The starting design is a 68-residue minibinder set against a gamma-glutamylcyclotransferase family protein from Chromadorea. Every structure and binding effect described here is computed, and none has been measured.

Target sequence: MARCSETIETAMASKHLVFVYGTLKRNEPNHRVMANEIRGTASFEGTARMTQRYPLIVSTKFNIPFLLKDAGKGELVEGELYTVDDAKLLELDELENHPHFYVRHRETFDLLTDKNNDVVSGQTTAWVYQLPTWTEALLAEGTEPLKCYSSKGSHGREYVERWVCGS

Starting binder: MSRERRRELERLLRTFIRYRAANRADVARSERTGDWGYFTRQNLEVQGDMYSAIIRETTRALEEDDAQ

Predicted starting complex, target first:
Amino acid sequence: MARCSETIETAMASKHLVFVYGTLKRNEPNHRVMANEIRGTASFEGTARMTQRYPLIVSTKFNIPFLLKDAGKGELVEGELYTVDDAKLLELDELENHPHFYVRHRETFDLLTDKNNDVVSGQTTAWVYQLPTWTEALLAEGTEPLKCYSSKGSHGREYVERWVCGS
Amino acid sequence: MSRERRRELERLLRTFIRYRAANRADVARSERTGDWGYFTRQNLEVQGDMYSAIIRETTRALEEDDAQ
């Protein structure tokens, strides 16, 4: 009885914290991937900021945000934290083409606000997807490094919707 | 270039040739079936272009080293 209880509880406790900084954020074009509960669940936990600098740029003719795995360059990027189950993590891995295109790593984040938008403090670790290999052309075509991505932000590079190309 | 750097570039080249082959297979399948899965045409195009550019730059560096 006790072993069965502990096994069930352990299986139900398979949760991951994921930091998103681009089109998956609330009010951004692909947020529906986080909100969709067909393939798993994601729960918004609040906002956070990376404790290490990385370049976040918008580049290519599709105006896609890229967080480059180039530690010490760029800005302390801000974004959102989500608790996801195993199925949602797999869905995100497939979306990001991990580990071939993006690779996820655990990083440390400063907490900014909680799910109720109240200011909080403290640190946590979370998964984040970063581009580990890029070309000089990606940089040359890209914006200056950003602190925070918006699909209609000041960079003047409107995101090209996925559904337009293949829905 | 150093022997270590050259081995790194050779490894990089093999890796991204494999990734580009997988990308091209995904594009071909998706075009044939109409099913793009979690990828959009846009994402697959960006990824493929990146792989091709990396392959070109790496190949050029190795060819220049061979000419030394």

The binder's second helix makes most of the contacts. Its Gln42, Glu45 and Val46 gather around target Phe62, its Gln47, Met50 and Tyr51 around target Phe101, and its Ala53, Ile54 and Glu57 along target Thr133 and Thr135. The first helix adds Phe16 and Tyr19, and a loop adds Tyr38 and Phe39. Each candidate mutates the baseline, the best design so far, and is compared with it.

## Candidate 1

What happens on mutating loop phenylalanine 39 to isoleucine and second-helix tyrosine 51 to tryptophan?

Prediction: The pair is computed to be unfavorable. Residue 39 leaves target Asn97 for Asn30 and Leu95, while Trp51 keeps an aromatic contact with target Phe101. Binder Glu45 loses its salt bridge to target Lys61. Neither mutation can be blamed alone.

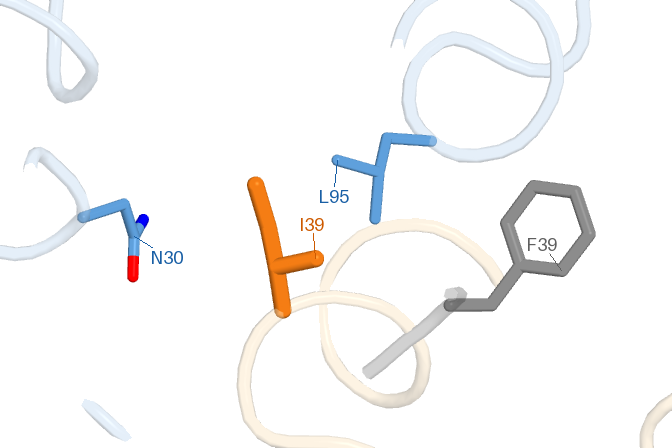
Phenylalanine 39 to isoleucine near target Asn30 and Leu95, with the old binder overlaid on the new pose (old side chain gray, new orange, target blue). The close-ups each come from a single predicted structure, whose polar contacts are dashed; the text goes by what most predictions agree on, which may be fewer bonds.

## Candidate 2

How does the second helix take valine 46 to alanine with isoleucine 54 to methionine?

Prediction: Predicted affinity decreases sharply, and no reliable pose emerges. In the baseline, Val46 rests against target Phe62 and Phe66, and Ile54 against Thr133. Alanine may leave a gap beside those rings, though the flexible methionine could also contribute.

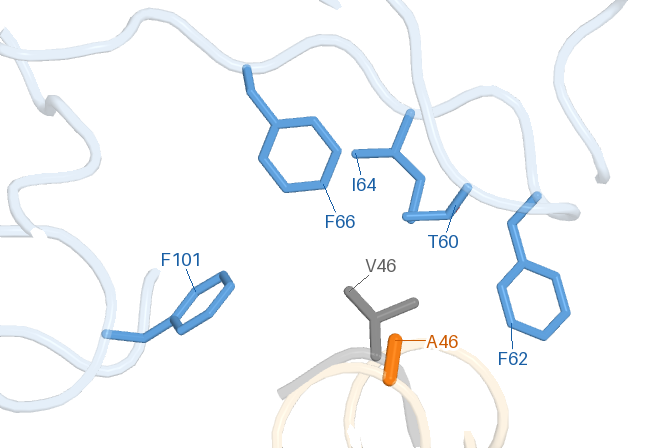
Valine 46 to alanine, overlaid on the earlier pose, near target Phe62, Ile64 and Phe66.

## Candidate 3

What follows from asparagine 43 to valine and alanine 53 to serine, in the same helix?

Prediction: The calculation strongly disfavors them and cannot place the binder with confidence. Ala53 lies against target Thr135, whereas Asn43 has no consistent partner. Serine is less helix-friendly than alanine and valine is branched, but the contacts leave so large a loss unexplained.

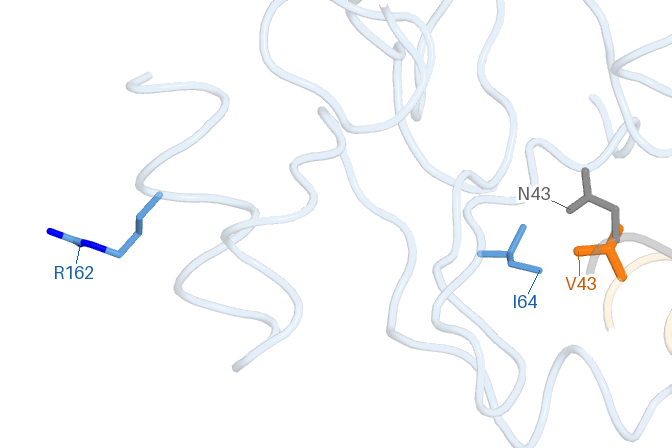
Asparagine 43 to valine near target Ile64 and Arg162.

## Candidate 4

What does tyrosine 51 to serine do by itself?

Prediction: It is predicted to weaken binding. Serine gives up the contact with target Phe101, and farther along the helix binder Glu57 leaves target Thr135. The lost ring contact may matter, but so may the shift elsewhere.

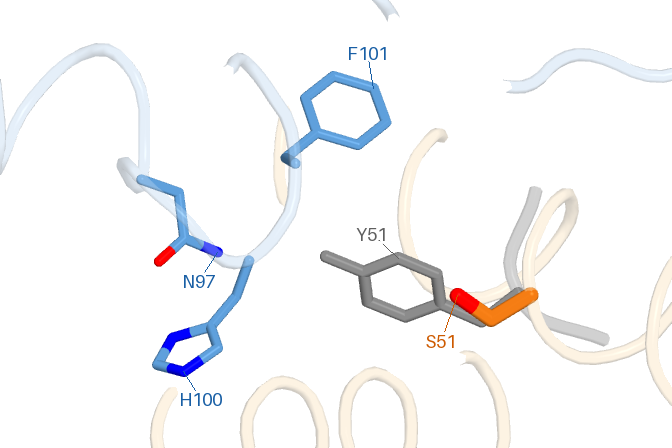
Tyrosine 51 to serine near target Asn97, His100 and Phe101.

## Candidate 5

How do loop tyrosine 38 to valine and second-helix glutamate 45 to glutamine fare?

Prediction: Together they are predicted to boost binding, and this becomes the baseline. Tyr38 lies against target Arg39 and Glu91, whereas the compact valine meets Glu91, Glu94 and Leu95, perhaps fitting that helix more closely. Gln45 stays on target Phe62 but, being neutral, forfeits the Lys61 salt bridge.

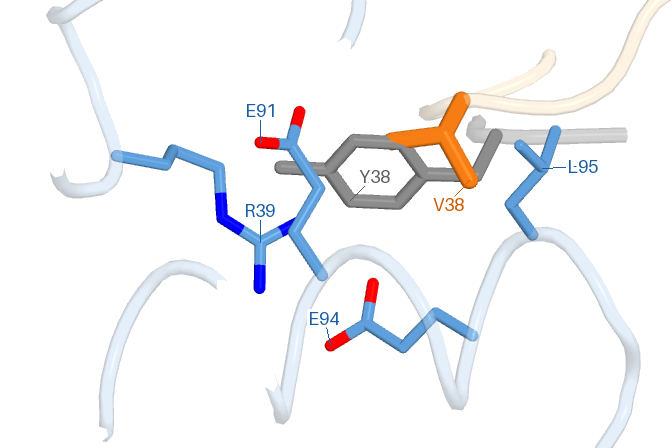
Tyrosine 38 to valine near target Arg39, Glu91, Glu94 and Leu95.

## Candidate 6

What comes of first-helix phenylalanine 16 to methionine with second-helix glutamate 57 to asparagine?

Prediction: Predicted affinity decreases. Met16 loses target Thr133, and the shorter Asn57 loses both Thr135 and the baseline's hydrogen bond to the Glu136 backbone. Binder Ala53 also leaves Thr135, suggesting that this whole edge loosens.

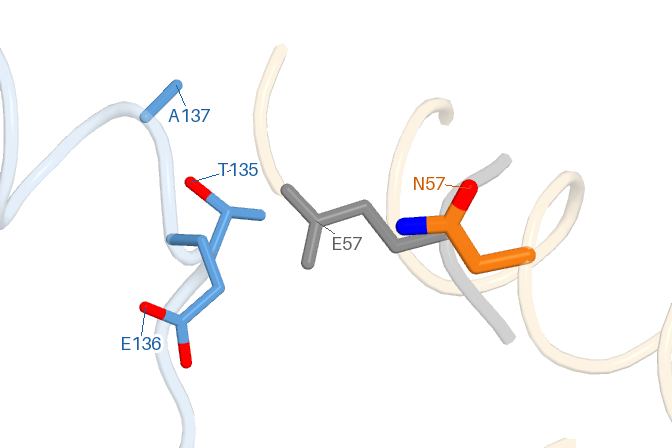
Glutamate 57 to asparagine near target Thr135, Glu136 and Ala137.

## Candidate 7

What is the effect of phenylalanine 16 to histidine?

Prediction: The mutation is favored by the calculation and is carried forward. Histidine touches target Thr133 just as phenylalanine does, so the contacts alone do not explain the gain. A smaller, more polar ring may suit the threonine's surroundings.

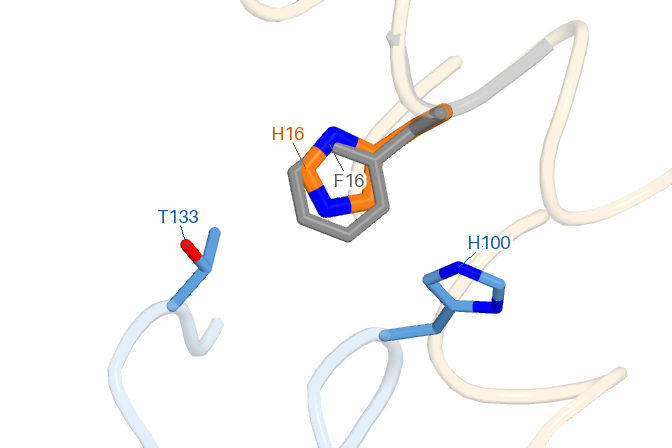
Phenylalanine 16 to histidine near target His100 and Thr133.

## Candidate 8

How does the second helix respond to asparagine 43 to glutamine and isoleucine 54 to asparagine?

Prediction: These are predicted to diminish binding greatly, leaving the pose uncertain. In the baseline, Asn43 only grazes target Leu95, while Ile54 lies against Thr133 and Thr135. Losing that nonpolar surface is a plausible cause, though the longer Gln43 may share responsibility.

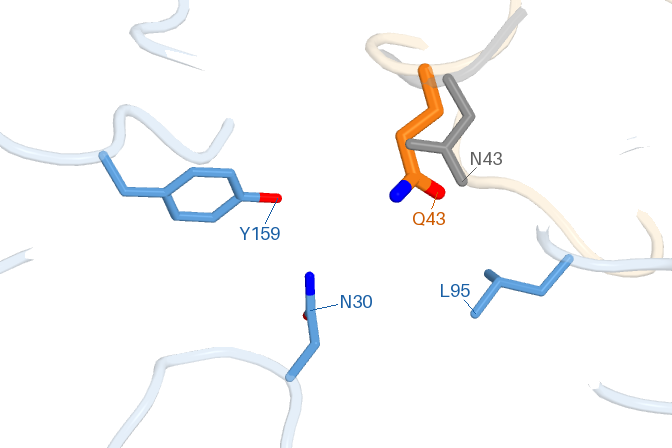
Asparagine 43 to glutamine, overlaid on the earlier pose, near target Asn30, Leu95 and Tyr159.

## Candidate 9

What about tyrosine 51 to glutamate with glutamate 57 to proline?

Prediction: The combination is computed to be highly unfavorable, with no trustworthy pose. Baseline Tyr51 touches target Phe101 and hydrogen-bonds to Asn97, and Glu57 holds Thr135 and the Glu136 backbone. Proline tends to break helices, and a charge beside Phe101 may add to the cost.

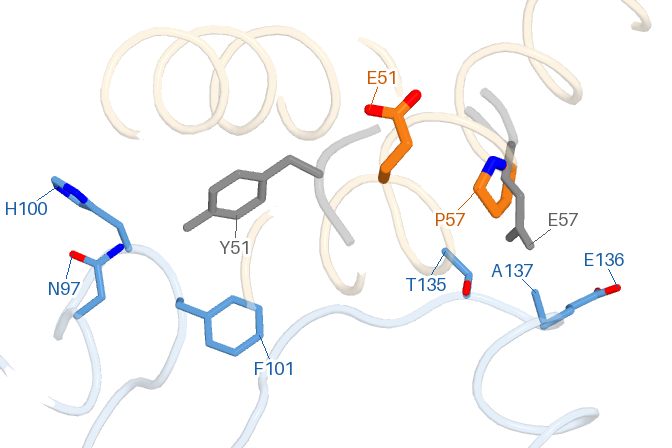
Tyrosine 51 to glutamate and glutamate 57 to proline, overlaid on the earlier pose, near target Asn97, Phe101, Thr135 and Glu136.

## Candidate 10

What results from first-helix tyrosine 19 to serine and second-helix asparagine 43 to tryptophan?

Prediction: The pair is predicted to weaken binding. Ser19 replaces a ring contact with target His100 by a hydrogen bond, and Trp43 reaches target Ile64, Phe101 and Arg162. However, binder Val46 loses Phe66, Ile54 loses Thr135, and Tyr51 switches its hydrogen bond from Asn97 to the His100 backbone. The new contacts seem to displace established ones.

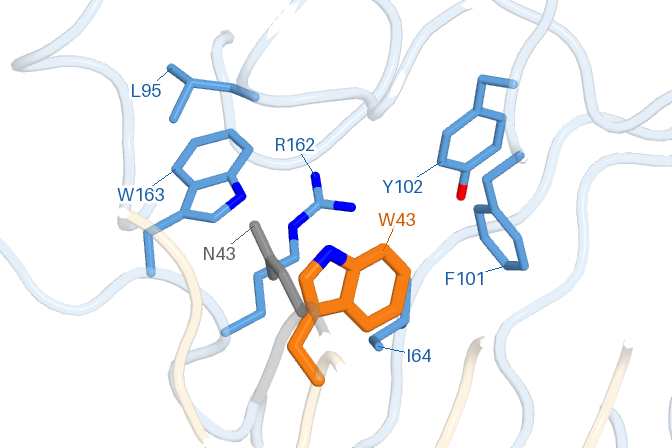
Asparagine 43 to tryptophan near target Ile64, Leu95, Phe101 and Arg162.

## Candidate 11

How do loop phenylalanine 39 to threonine and second-helix alanine 53 to glycine compare?

Prediction: Predicted affinity increases, making this the baseline. Thr39 gives up target Asn97, and Gly53 merely brushes Thr135, which binder Ile54 also leaves. Meanwhile binder Val38 regains target Glu91 and Met50 regains Trp134. Trimming bulk may let these neighbors settle, though the two mutations cannot be separated.

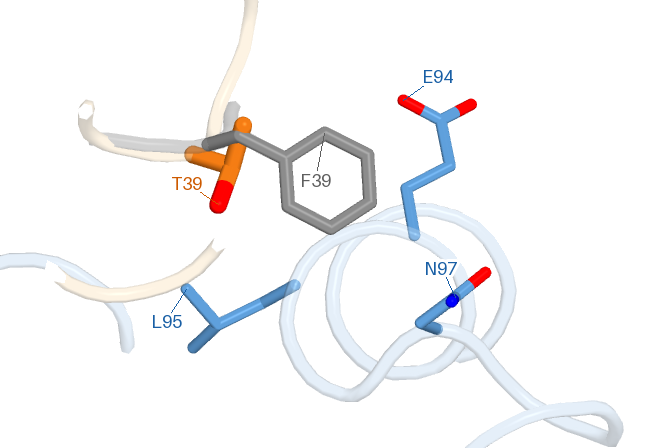
Phenylalanine 39 to threonine near target Glu94, Leu95 and Asn97.

## Candidate 12

What do glutamine 45 to glutamate and threonine 58 to valine do in the second helix?

Prediction: Predicted affinity is essentially unchanged, and the baseline stays. Glu45 restores the salt bridge to target Lys61 and keeps Phe62, while residue 58 has no lasting contact in either form. The salt bridge seems to add little, perhaps because water competes for both charges.

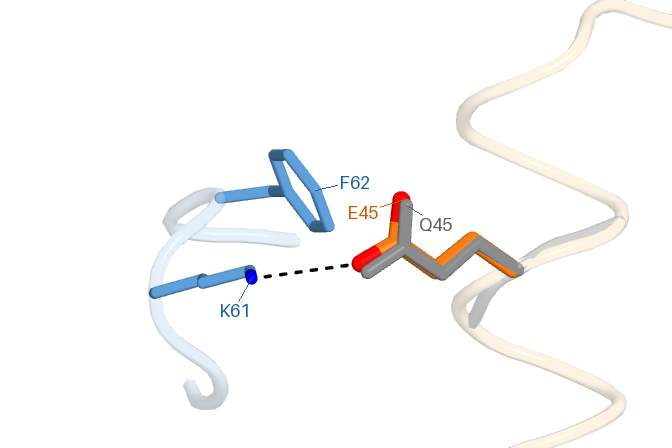
Glutamine 45 to glutamate near target Lys61 and Phe62.

## Candidate 13

What happens with isoleucine 54 to leucine and glutamate 57 to arginine?

Prediction: They are disfavored by the calculation. Residue 54 moves from target Thr133 to Thr135, and Arg57 bonds to the Trp134 backbone instead of that of Glu136. Binder His16 loses Thr133, and Tyr51 its bond to Asn97. The altered shape and reversed charge may shift the helix.

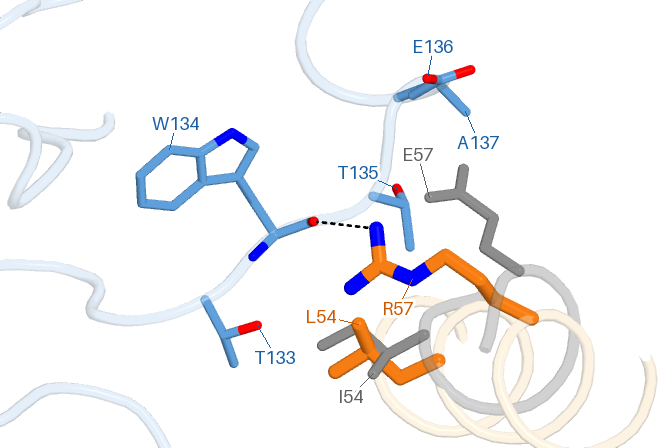
Isoleucine 54 to leucine and glutamate 57 to arginine along target Thr133 to Ala137.

## Candidate 14

How does tyrosine 51 to asparagine fare?

Prediction: The computed effect is about neutral, so Tyr51 stays. Asparagine loses target Phe101 and Asn97, while binder Tyr19 gains a hydrogen bond to the target's Pro99 backbone, which may compensate. Serine's cost on an earlier baseline therefore does not show that a ring is required.

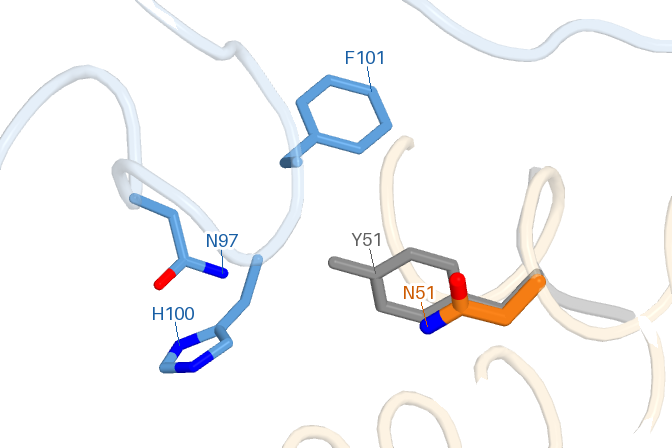
Tyrosine 51 to asparagine near target Asn97, His100 and Phe101.

## Candidate 15

What does asparagine 43 to lysine do alone?

Prediction: It is predicted to diminish binding. Like asparagine, lysine only skims target Leu95. Binder Gln42 gains target Ile64 and a hydrogen bond to Tyr159, but Val38 loses Glu91 and Glu94, suggesting that the substitution unsettles the nearby loop.

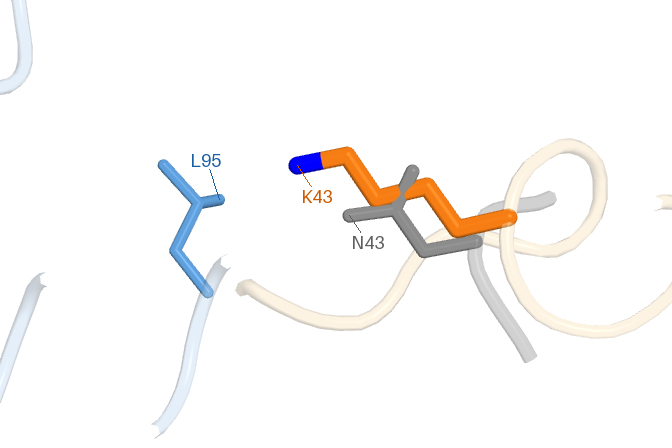
Asparagine 43 to lysine near target Leu95.

## Candidate 16

What follows from asparagine 43 to leucine with glutamate 57 to glycine?

Prediction: Predicted affinity decreases steeply. Leu43 finds target Ile64, but binder Val38 again loses Glu91 and Glu94. Gly57, lacking a side chain, abandons target Thr135 and Glu136. Both ends of the interface appear to loosen.

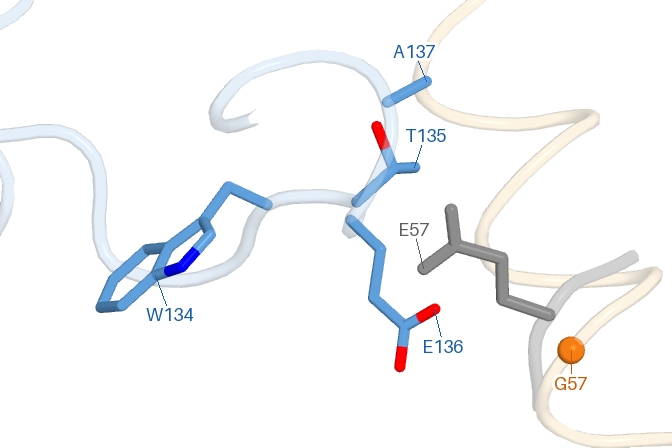
Glutamate 57 to glycine near target Trp134, Thr135 and Glu136.

## Candidate 17

What is the effect of second-helix glutamine 47 to methionine?

Prediction: The calculation has no clear preference, and Gln47 is kept. Methionine still lies against target Asn97 and Phe101 but drops the hydrogen bond to Asn97. Filling this space may matter more than the polar bond.

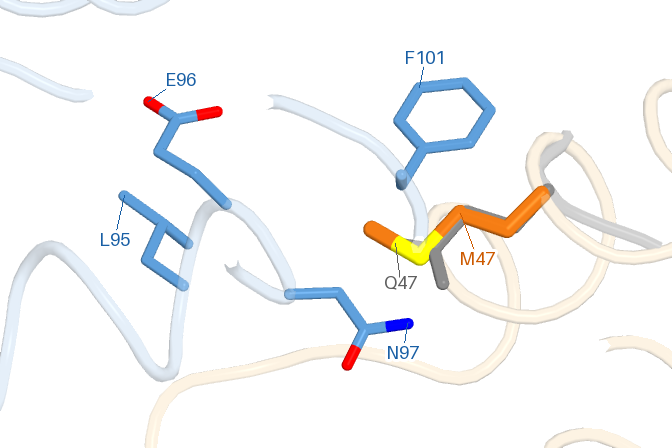
Glutamine 47 to methionine near target Asn97 and Phe101.

## Candidate 18

How do glutamine 42 to asparagine and isoleucine 54 to methionine fare in the second helix?

Prediction: They are computed to be unfavorable. Asn42 keeps target Phe62 and adds a hydrogen bond to the Val160 backbone, while Met54 touches Thr133 and Trp134. Yet binder His16 loses Thr133 and Tyr51 its bond to Asn97, losses that may outweigh the additions.

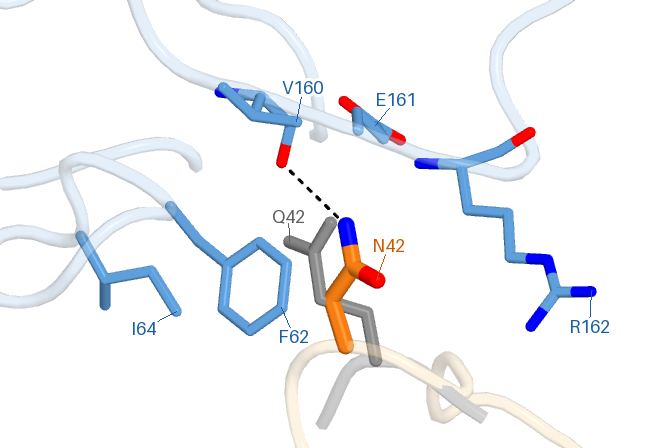
Glutamine 42 to asparagine near target Phe62, Ile64 and Val160.

## The resulting design

The best design is candidate 11, which carries His16, Val38, Thr39, Gln45 and Gly53. It is predicted to bind far more strongly than the start, with a confidently modelled interface.

Final binder: MSRERRRELERLLRTHIRYRAANRADVARSERTGDWGVTTRQNLQVQGDMYSGIIRETTRALEEDDAQ

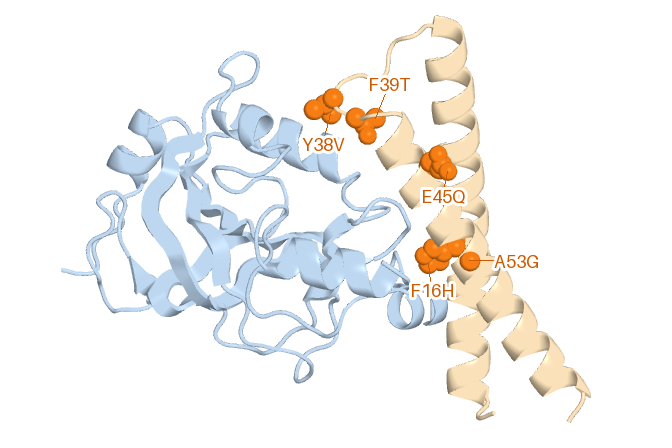
The final complex, with the target pale blue, the binder pale orange and side chains that differ from the start as orange spheres.

## What the target wants

The predictions favor a helix that presents nonpolar side chains to the target's hydrophobic surface: binder Val46 against Phe62 and Phe66, and Met50 (never varied) against Phe101, Trp134 and Leu138. Binder Ile54 meets target Thr133, and Glu57 hydrogen-bonds to the Glu136 backbone. Every candidate that replaces binder residue 46, 54 or 57 fares worse, though always with a second mutation present.

At the edges, the calculation favors histidine at binder position 16 and, within paired mutations, smaller side chains at 38, 39 and 53. Binder Gln42 and Tyr19 keep their contacts with target Phe62 and His100. There is latitude at binder positions 45 (glutamine or glutamate), 47 (glutamine or methionine) and 51 (tyrosine or asparagine, though serine is disfavored).

The predictions argue against replacing binder Asn43, despite its faint contact, and against proline in the binding helix. They also give no automatic reward for an extra salt bridge or hydrogen bond, particularly when established contacts slip as it forms.